Sequence variants of a minibinder against a PTS sugar transporter subunit IIA

The target is PTS sugar transporter subunit IIA from Verrucomicrobiaceae.

Target sequence: MTFPQLCTAAPVALDIPTATENDAITATAGLLTGWPDIVDTAGFLSAVLERQQINPPLLGNGIALPHARTPLVREVVMAILRTREPVPFGPQGSPVRLIFLYGIPPHHVSEHLATTAALARRLRDADRVRALLETTDADSFRQLLL

Starting binder sequence: RAKKERKQIRGYLKESREMLAATKSPLIKKALRALIKFLKQVLGFAKDPGNPLVVVRFLIELVAEYLKSLKAQ

A model of the two together, with the target as the first chain:
Amino acid sequence: MTFPQLCTAAPVALDIPTATENDAITATAGLLTGWPDIVDTAGFLSAVLERQQINPPLLGNGIALPHARTPLVREVVMAILRTREPVPFGPQGSPVRLIFLYGIPPHHVSEHLATTAALARRLRDADRVRALLETTDADSFRQLLL
Amino acid sequence: RAKKERKQIRGYLKESREMLAATKSPLIKKALRALIKFLKQVLGFAKDPGNPLVVVRFLIELVAEYLKSLKAQ
Repeated sequence: MTFPQLCTAAPVALDIPTATENDAITATAGLLTGWPDIVDTAGFLSAVLERQQINPPLLGNGIALPHARTPLVREVVMAILRTREPVPFGPQGSPVRLIFLYGIPPHHVSEHLATTAALARRLRDADRVRALLETTDADSFRQLLL
Repeated sequence: RAKKERKQIRGYLKESREMLAATKSPLIKKALRALIKFLKQVLGFAKDPGNPLVVVRFLIELVAEYLKSLKAQ
């Protein structure tokens, strides 16, 4: 699956009120409820939350990339959530507004690396991040990310 | 620019190439080839002053996670 295909398929929820890192991640994973490539949504969420406890994957500029490498997903999946207010992530309380949550099957190394690199390249652009924070609908969000 | 990060990347490249030469597992070989290709891209990323150091460090940590996982096998 290519990065554009992943972006086009990803559910996007905008301006969601969450107070904590765990609430924000739980809300983002909830967008994948019933997703055909996820064997066990609750188990997948647990795997993402366990990975956060090692060190939250923060890209900077208000962006978090919570993820899990787990056999509970059959294909790479992604969900995207913009919080209404900044949410503190990690031990330093880094303010997060954009959450790109993804799951990777254990044997999809190239796809994991390509997905992460593609996100990093796009999200280092401050003008793009500003546009993502300001857009009003999911389709526009996806187009700005492409 | 990014002297510490570039040294880390080169160290991971050396380690990955050594592991590739030593393993007989086709699955691990495939993963190491992908990782080596990615590390070369990260090195280019680290040399570019337009890329924030926090992004470079994030990508290096991803490499560290995969190498740790492959060594446990």

All structures and binding outcomes described here are computational predictions rather than measurements.

Trial 1 makes L59M in helix 3 of the starting binder, where the leucine only grazes target Thr116 and Ala120. Carrying L59M, the binder is predicted to interact with the target much more strongly, and this variant becomes the running best. Met59 rests against target Ala117. The longer, more flexible side chain probably reaches a helical surface that leucine cannot comfortably cover.

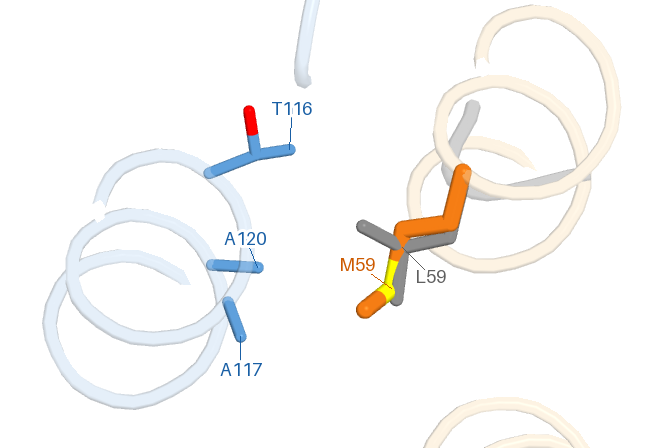
L59M beside target Thr116, Ala117 and Ala120, with the old side chain in gray, the new one in orange and target residues in blue. In every panel, a dashed line is a polar contact in that particular model; the discussion ignores those that don't recur across predictions.

Trial 2 makes F38M in binder helix 2, where the ring lies against target Leu113 and Ala117. With F38M, the modelled binder appears to bind far less tightly than the running best. Met38 keeps target Leu113 but trades Ala117 for Val109 and Ser110. Binder Ala34 and Leu35 lose their contacts, although Phe45 and Met59 find new ones. A flexible chain may be unable to seat this helix as the broad ring does.

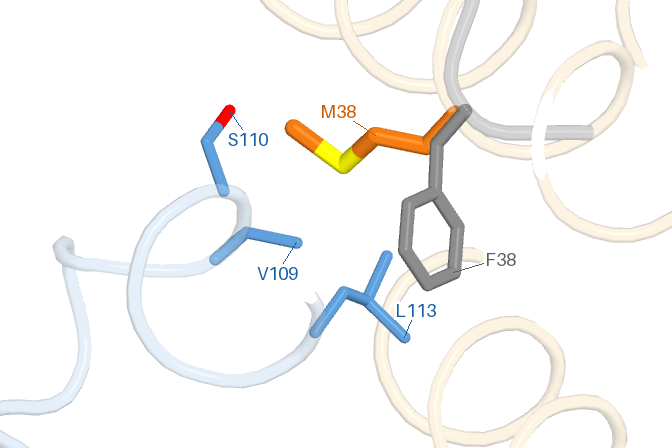
F38M with target Val109, Ser110 and Leu113, the old binder superposed on the new pose.

Trial 3 makes Y66N in binder helix 3. The tyrosine nestles among target Arg69, Val109, His112 and Leu113 and hydrogen-bonds to His112. The Y66N variant is predicted to be much less able to bind. Asn66 hydrogen-bonds to target Arg69 and His112, but of the former packing partners it retains only Val109. Polar bonds apparently do not make up for the surface that the aromatic ring buries.

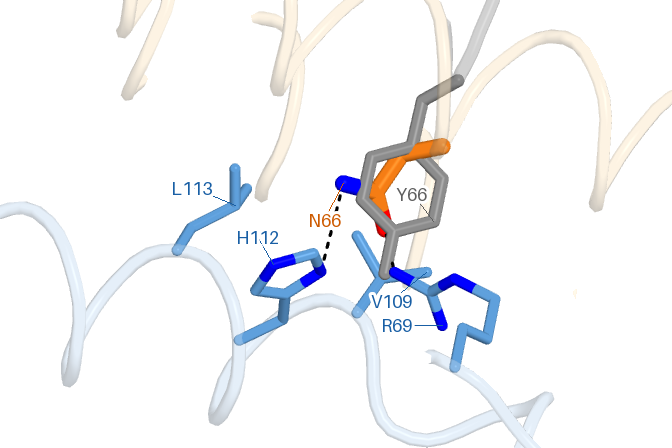
Y66N among target Arg69, Val109, His112 and Leu113.

Trial 4 makes F58V in binder helix 3, replacing a ring that touches target loop residues Pro57 and Leu65 and helical Thr116. The expectation from the models is that F58V weakens binding greatly. Val58 touches target Leu59 instead, and binder Ala34 parts from target Ser110. Valine branches at its β-carbon, which is generally unfavorable in a helix and may fit poorly beside the target loop.

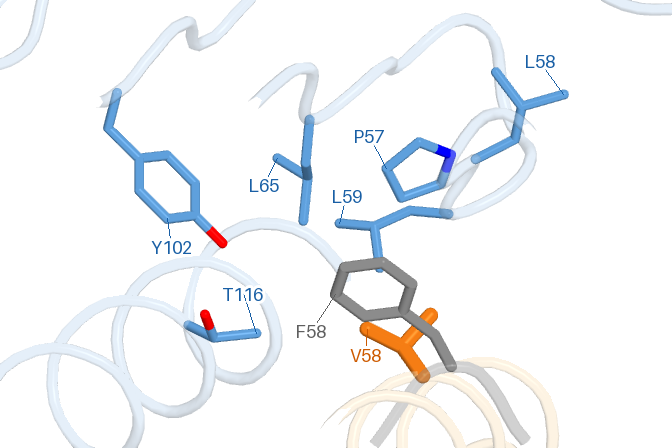
F58V with target Pro57, Leu58, Leu59, Leu65, Tyr102 and Thr116.

Trial 5 makes F58I, replacing the same ring next to target Pro57, Leu65 and Thr116. Incorporating F58I is predicted to reduce affinity sharply. The binder cannot be placed reliably on the target, so there are no contacts to interpret. Isoleucine shares valine's β-branch, which suggests that bulk close to the backbone is the difficulty.

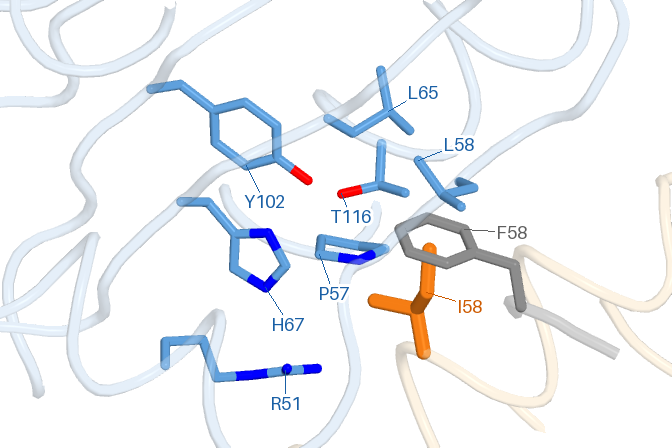
F58I with nearby target residues, including Pro57, Leu65, His67 and Thr116.

Trial 6 makes S69D in binder helix 3, where the serine hydrogen-bonds to Arg69 on a target strand. If S69D were made, binding would be expected to stay about the same, and the edit is not kept. Asp69 forms a salt bridge with that arginine, while binder Asn51 and Met59 lose packing against target Arg124 and Ala117, respectively. Those losses, or the cost of desolvating the charges, may cancel the gain.

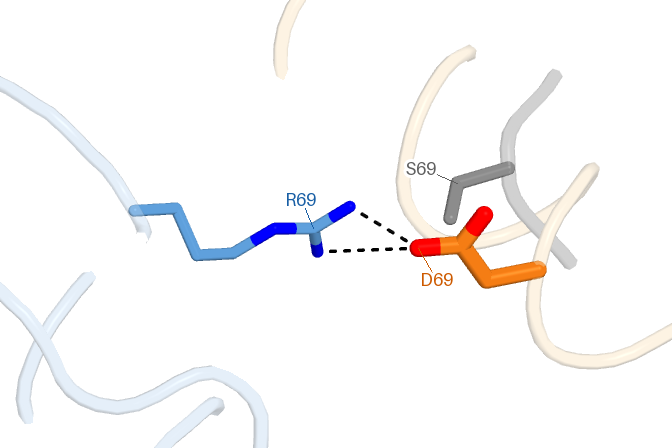
S69D opposite target Arg69.

Trial 7 makes F45L in binder helix 2, where the phenylalanine covers target Ala120 and Arg121. Carrying F45L, the binder forms a computed interaction that is weaker than that of the running best. Leu45 makes only glancing contact with target Arg124. Although hydrophobic, leucine seems too short to span the gap to this part of the target helix.

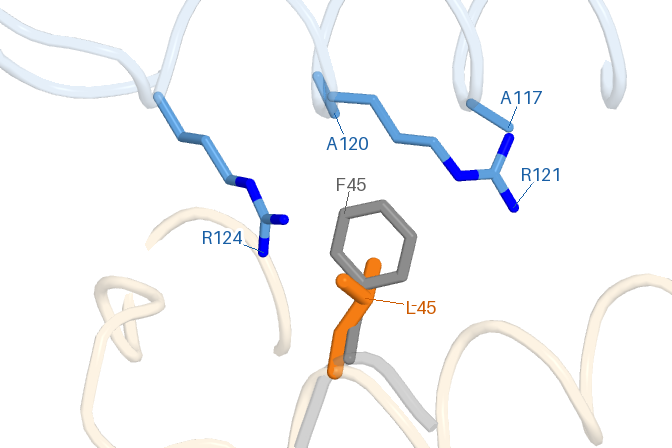
F45L with target Ala117, Ala120, Arg121 and Arg124.

Trial 8 makes L35F in binder helix 2, where the leucine leans on target Leu113. With L35F, the binder appears in the predictions to bind much less tightly. Phe35 finds no lasting partner on the target. Binder Ala34, Phe45 and Asn51 also lose packing, while Met59 gains target Leu113 and Thr116. Such scattered changes suggest that the ring does not fit the leucine's space and disturbs the wider interface.

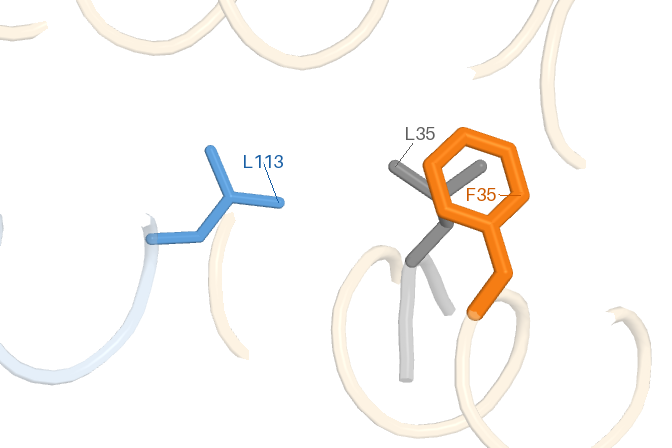
L35F beside target Leu113.

Trial 9 makes F58M, again removing the binder ring that meets target Pro57, Leu65 and Thr116. The F58M variant is predicted to leave the binder less able to bind. Met58 keeps target Pro57 and Leu65 but not Thr116. Its unbranched chain may explain why the penalty is smaller than for valine or isoleucine, and the missing contact may account for the remainder in this sequence background.

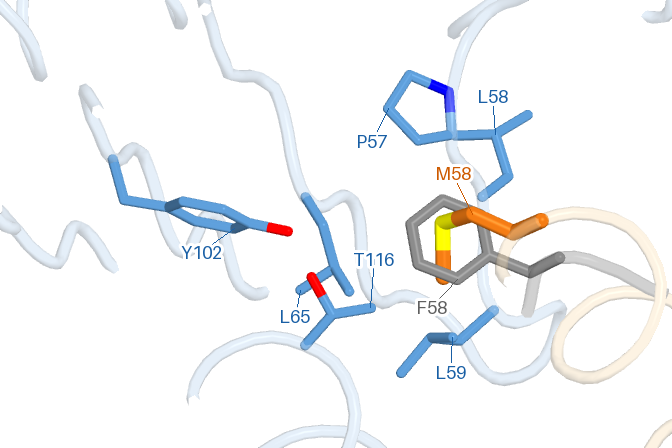
F58M with target Pro57, Leu58, Leu59, Leu65, Tyr102 and Thr116.

Trial 10 makes E61D in binder helix 3, where the glutamate hydrogen-bonds to target loop residue Asn55. The computed estimate is that E61D leaves binding essentially unchanged, so the running best still carries L59M alone. Asp61 bonds to the same asparagine. The shorter side chain preserves both the charge and the partner, which probably accounts for the similar result.

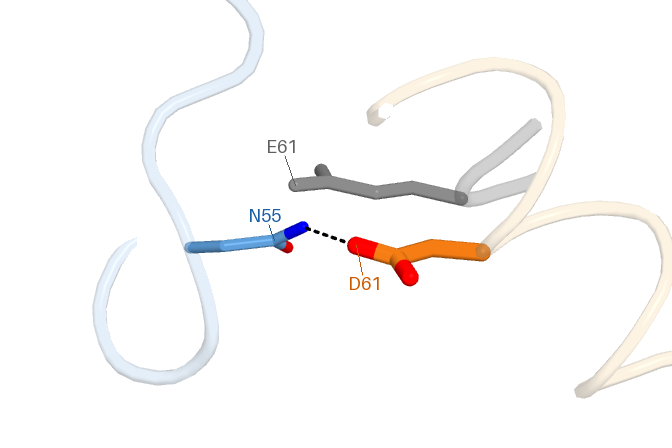
E61D next to target Asn55.

Trial 11 makes V55A early in binder helix 3, where the valine abuts target loop residue Leu59. Incorporating V55A is predicted to boost affinity substantially, and the edit joins L59M in the running best. Ala55 still touches target Leu59. Binder Val54 gains target Leu58, binder Met59 moves from target Ala117 to Ala120, and binder Tyr66 adds a hydrogen bond to target Arg69, while the bond from binder Glu61 to target Asn55 is lost. Small, helix-favoring alanine plausibly lets the helix settle into a better fit.

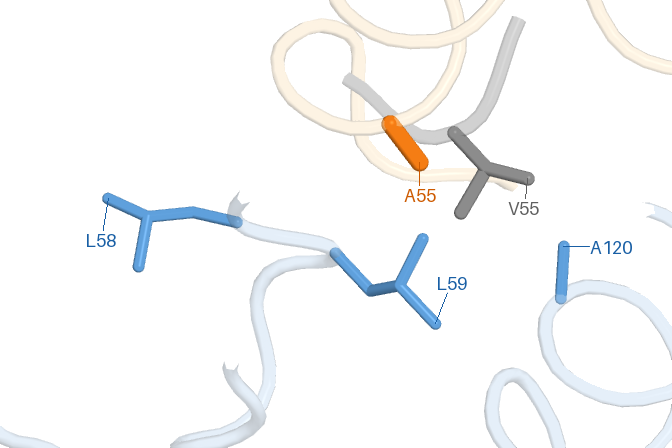
V55A with target Leu58, Leu59 and Ala120.

Trial 12 makes N51M in the binder loop between helices 2 and 3. The asparagine lies against target Arg124 and hydrogen-bonds to it. If N51M were made, binding would be expected to improve, and the edit is carried forward with L59M and V55A. Met51 gives up the hydrogen bond but contacts both target Ala120 and Arg124. Nearby, binder Pro52 reaches target Gly60, binder Met59 gains target Thr116, and binder Phe45 exchanges target Ala120 for Ala117. Covering the alanine and the arginine's aliphatic stem may be worth more than the polar bond.

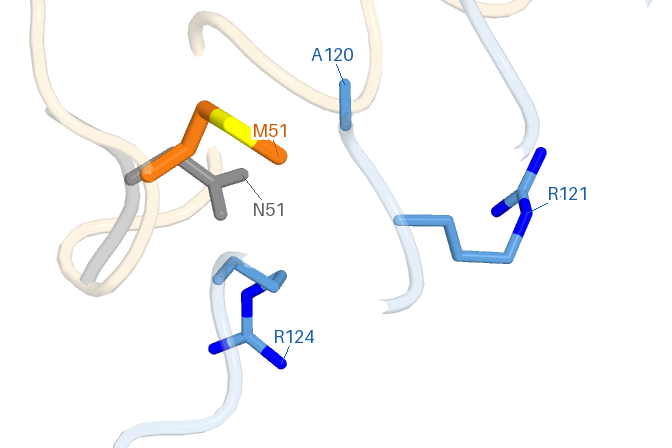
N51M with target Ala120, Arg121 and Arg124.

Trial 13 makes F58N in this new running best, where binder Phe58 now touches target Pro57 and His67. Carrying F58N, the binder forms a predicted interaction that roughly matches that of the running best, and the edit is not adopted. Asn58 retains only target Pro57. The ring may matter less once V55A and N51M have adjusted the interface, but both the substitute and the background differ from the earlier trials at this position, so their effects cannot be separated.

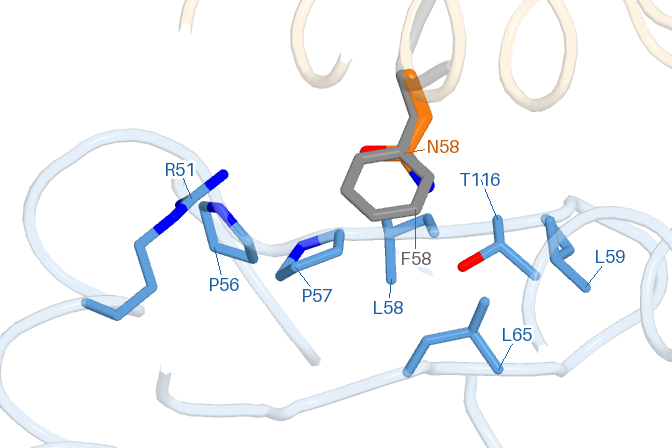
F58N with surrounding target residues, including Pro57, Leu58, Leu59 and Leu65.

Trial 14 makes F38V in binder helix 2, where the ring now spans target Leu113, Thr116 and Ala117. With F38V, the modelled binder appears to hold the target far less tightly. Val38 contacts target Val109, Ser110 and Leu113, as methionine does at this position. Binder Ala31 and Leu35 lose their partners, and contacts around the binder loop rearrange. The smaller side chain probably cannot bridge from target Leu113 to the next helical turn.

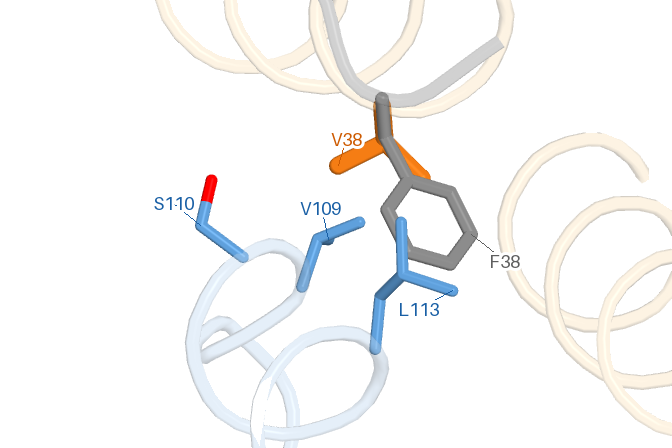
F38V with target Val109, Ser110 and Leu113, the old binder overlaid on the new pose.

Trial 15 makes F38N, putting a polar amide in place of the same ring over target Leu113, Thr116 and Ala117. The F38N variant is computed to be far less able to bind. Asn38 touches target Val109 and Leu113 and hydrogen-bonds to Ser110. The binder shifts on the target, and its Ala31, Ala34 and Leu35 lose their contacts, while its Asp48 gains a salt bridge to target Arg121. Together, the substitutions at this position suggest that the large ring holds helix 2 in register.

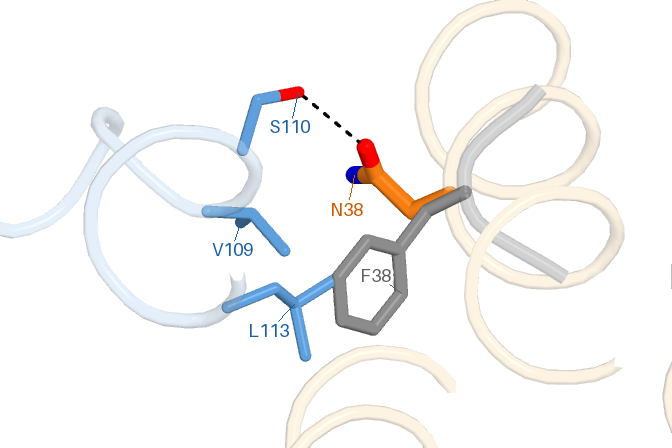
F38N with target Val109, Ser110 and Leu113, the old binder aligned to the new pose.

Trial 16 makes F58G, removing the binder side chain that meets target Pro57 and His67. The prediction is that F58G leaves binding about unchanged, and the running best keeps its phenylalanine. Gly58 has no persistent contact with the target, while binder Pro52 picks up target Leu59. Since glycine usually destabilizes helices, this tolerance supports the inference that the ring adds little in the present background.

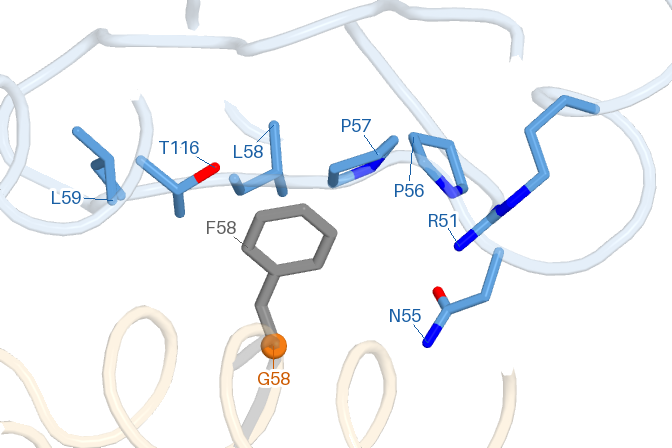
F58G with nearby target residues, including Asn55, Pro56, Pro57, Leu58 and Leu59.

Trial 17 makes E61L in binder helix 3, where the glutamate now only brushes target Asn55. Incorporating E61L is not expected to alter affinity appreciably, and the edit is set aside. Leu61 sits against target Asn55, while binder Leu62 loses touch with target Leu113. These changes may offset each other, though the similar result with aspartate suggests that the position simply contributes little.

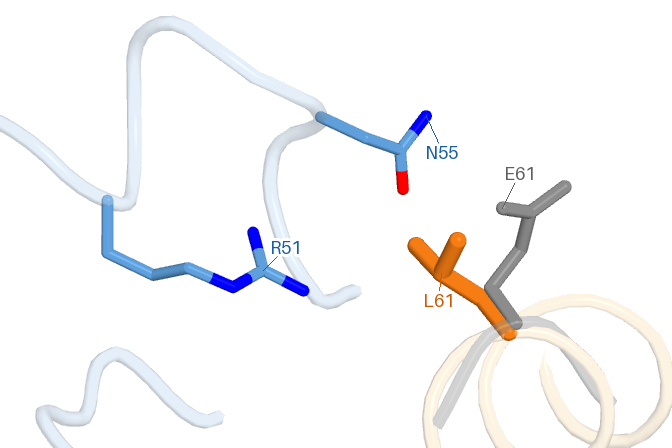
E61L with target Arg51 and Asn55.

The best design overall combines N51M, V55A and L59M. It is predicted to bind far better than the starting binder, and its interface is modelled with confidence.

Final binder sequence: RAKKERKQIRGYLKESREMLAATKSPLIKKALRALIKFLKQVLGFAKDPGMPLVAVRFMIELVAEYLKSLKAQ

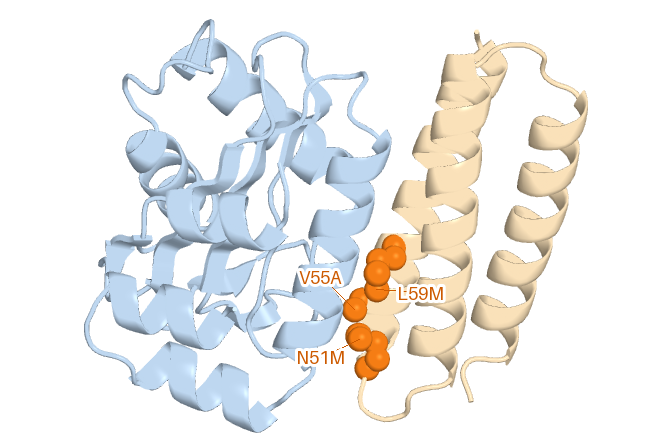
The whole final complex, with the target in pale blue, the binder in pale orange and the side chains that differ from the start as orange spheres.

The predictions favor a binder that lays a closely fitted, largely hydrophobic face along the target helix from Val109 to Arg124. Aromatic binder residues carry much of it: Phe38 over target Leu113, Thr116 and Ala117, Phe45 against target Ala117 and Arg121, and Tyr66 among target Arg69, Val109, His112 and Leu113, with a hydrogen bond to His112. Long, flexible methionines are favored at binder positions 51 and 59, both reaching target Ala120. Leucine suits binder position 35, and a small alanine suits position 55, facing target loop residue Leu59. Binder Leu62 adds packing, and binder Asp48 and Glu65 form salt bridges with target Arg124 and Arg51, respectively, although no trial tests these residues.

The predictions disfavor smaller, nonaromatic residues at binder positions 38, 45 and 66, a bulky ring at 35, and valine at 55. At binder position 58, methionine and especially the β-branched residues lower predicted binding before V55A and N51M are present, whereas asparagine and glycine are tolerated afterward. Binder positions 61 and 69 accept the alternatives tried, and an added salt bridge or hydrophobic contact there brings no clear predicted gain.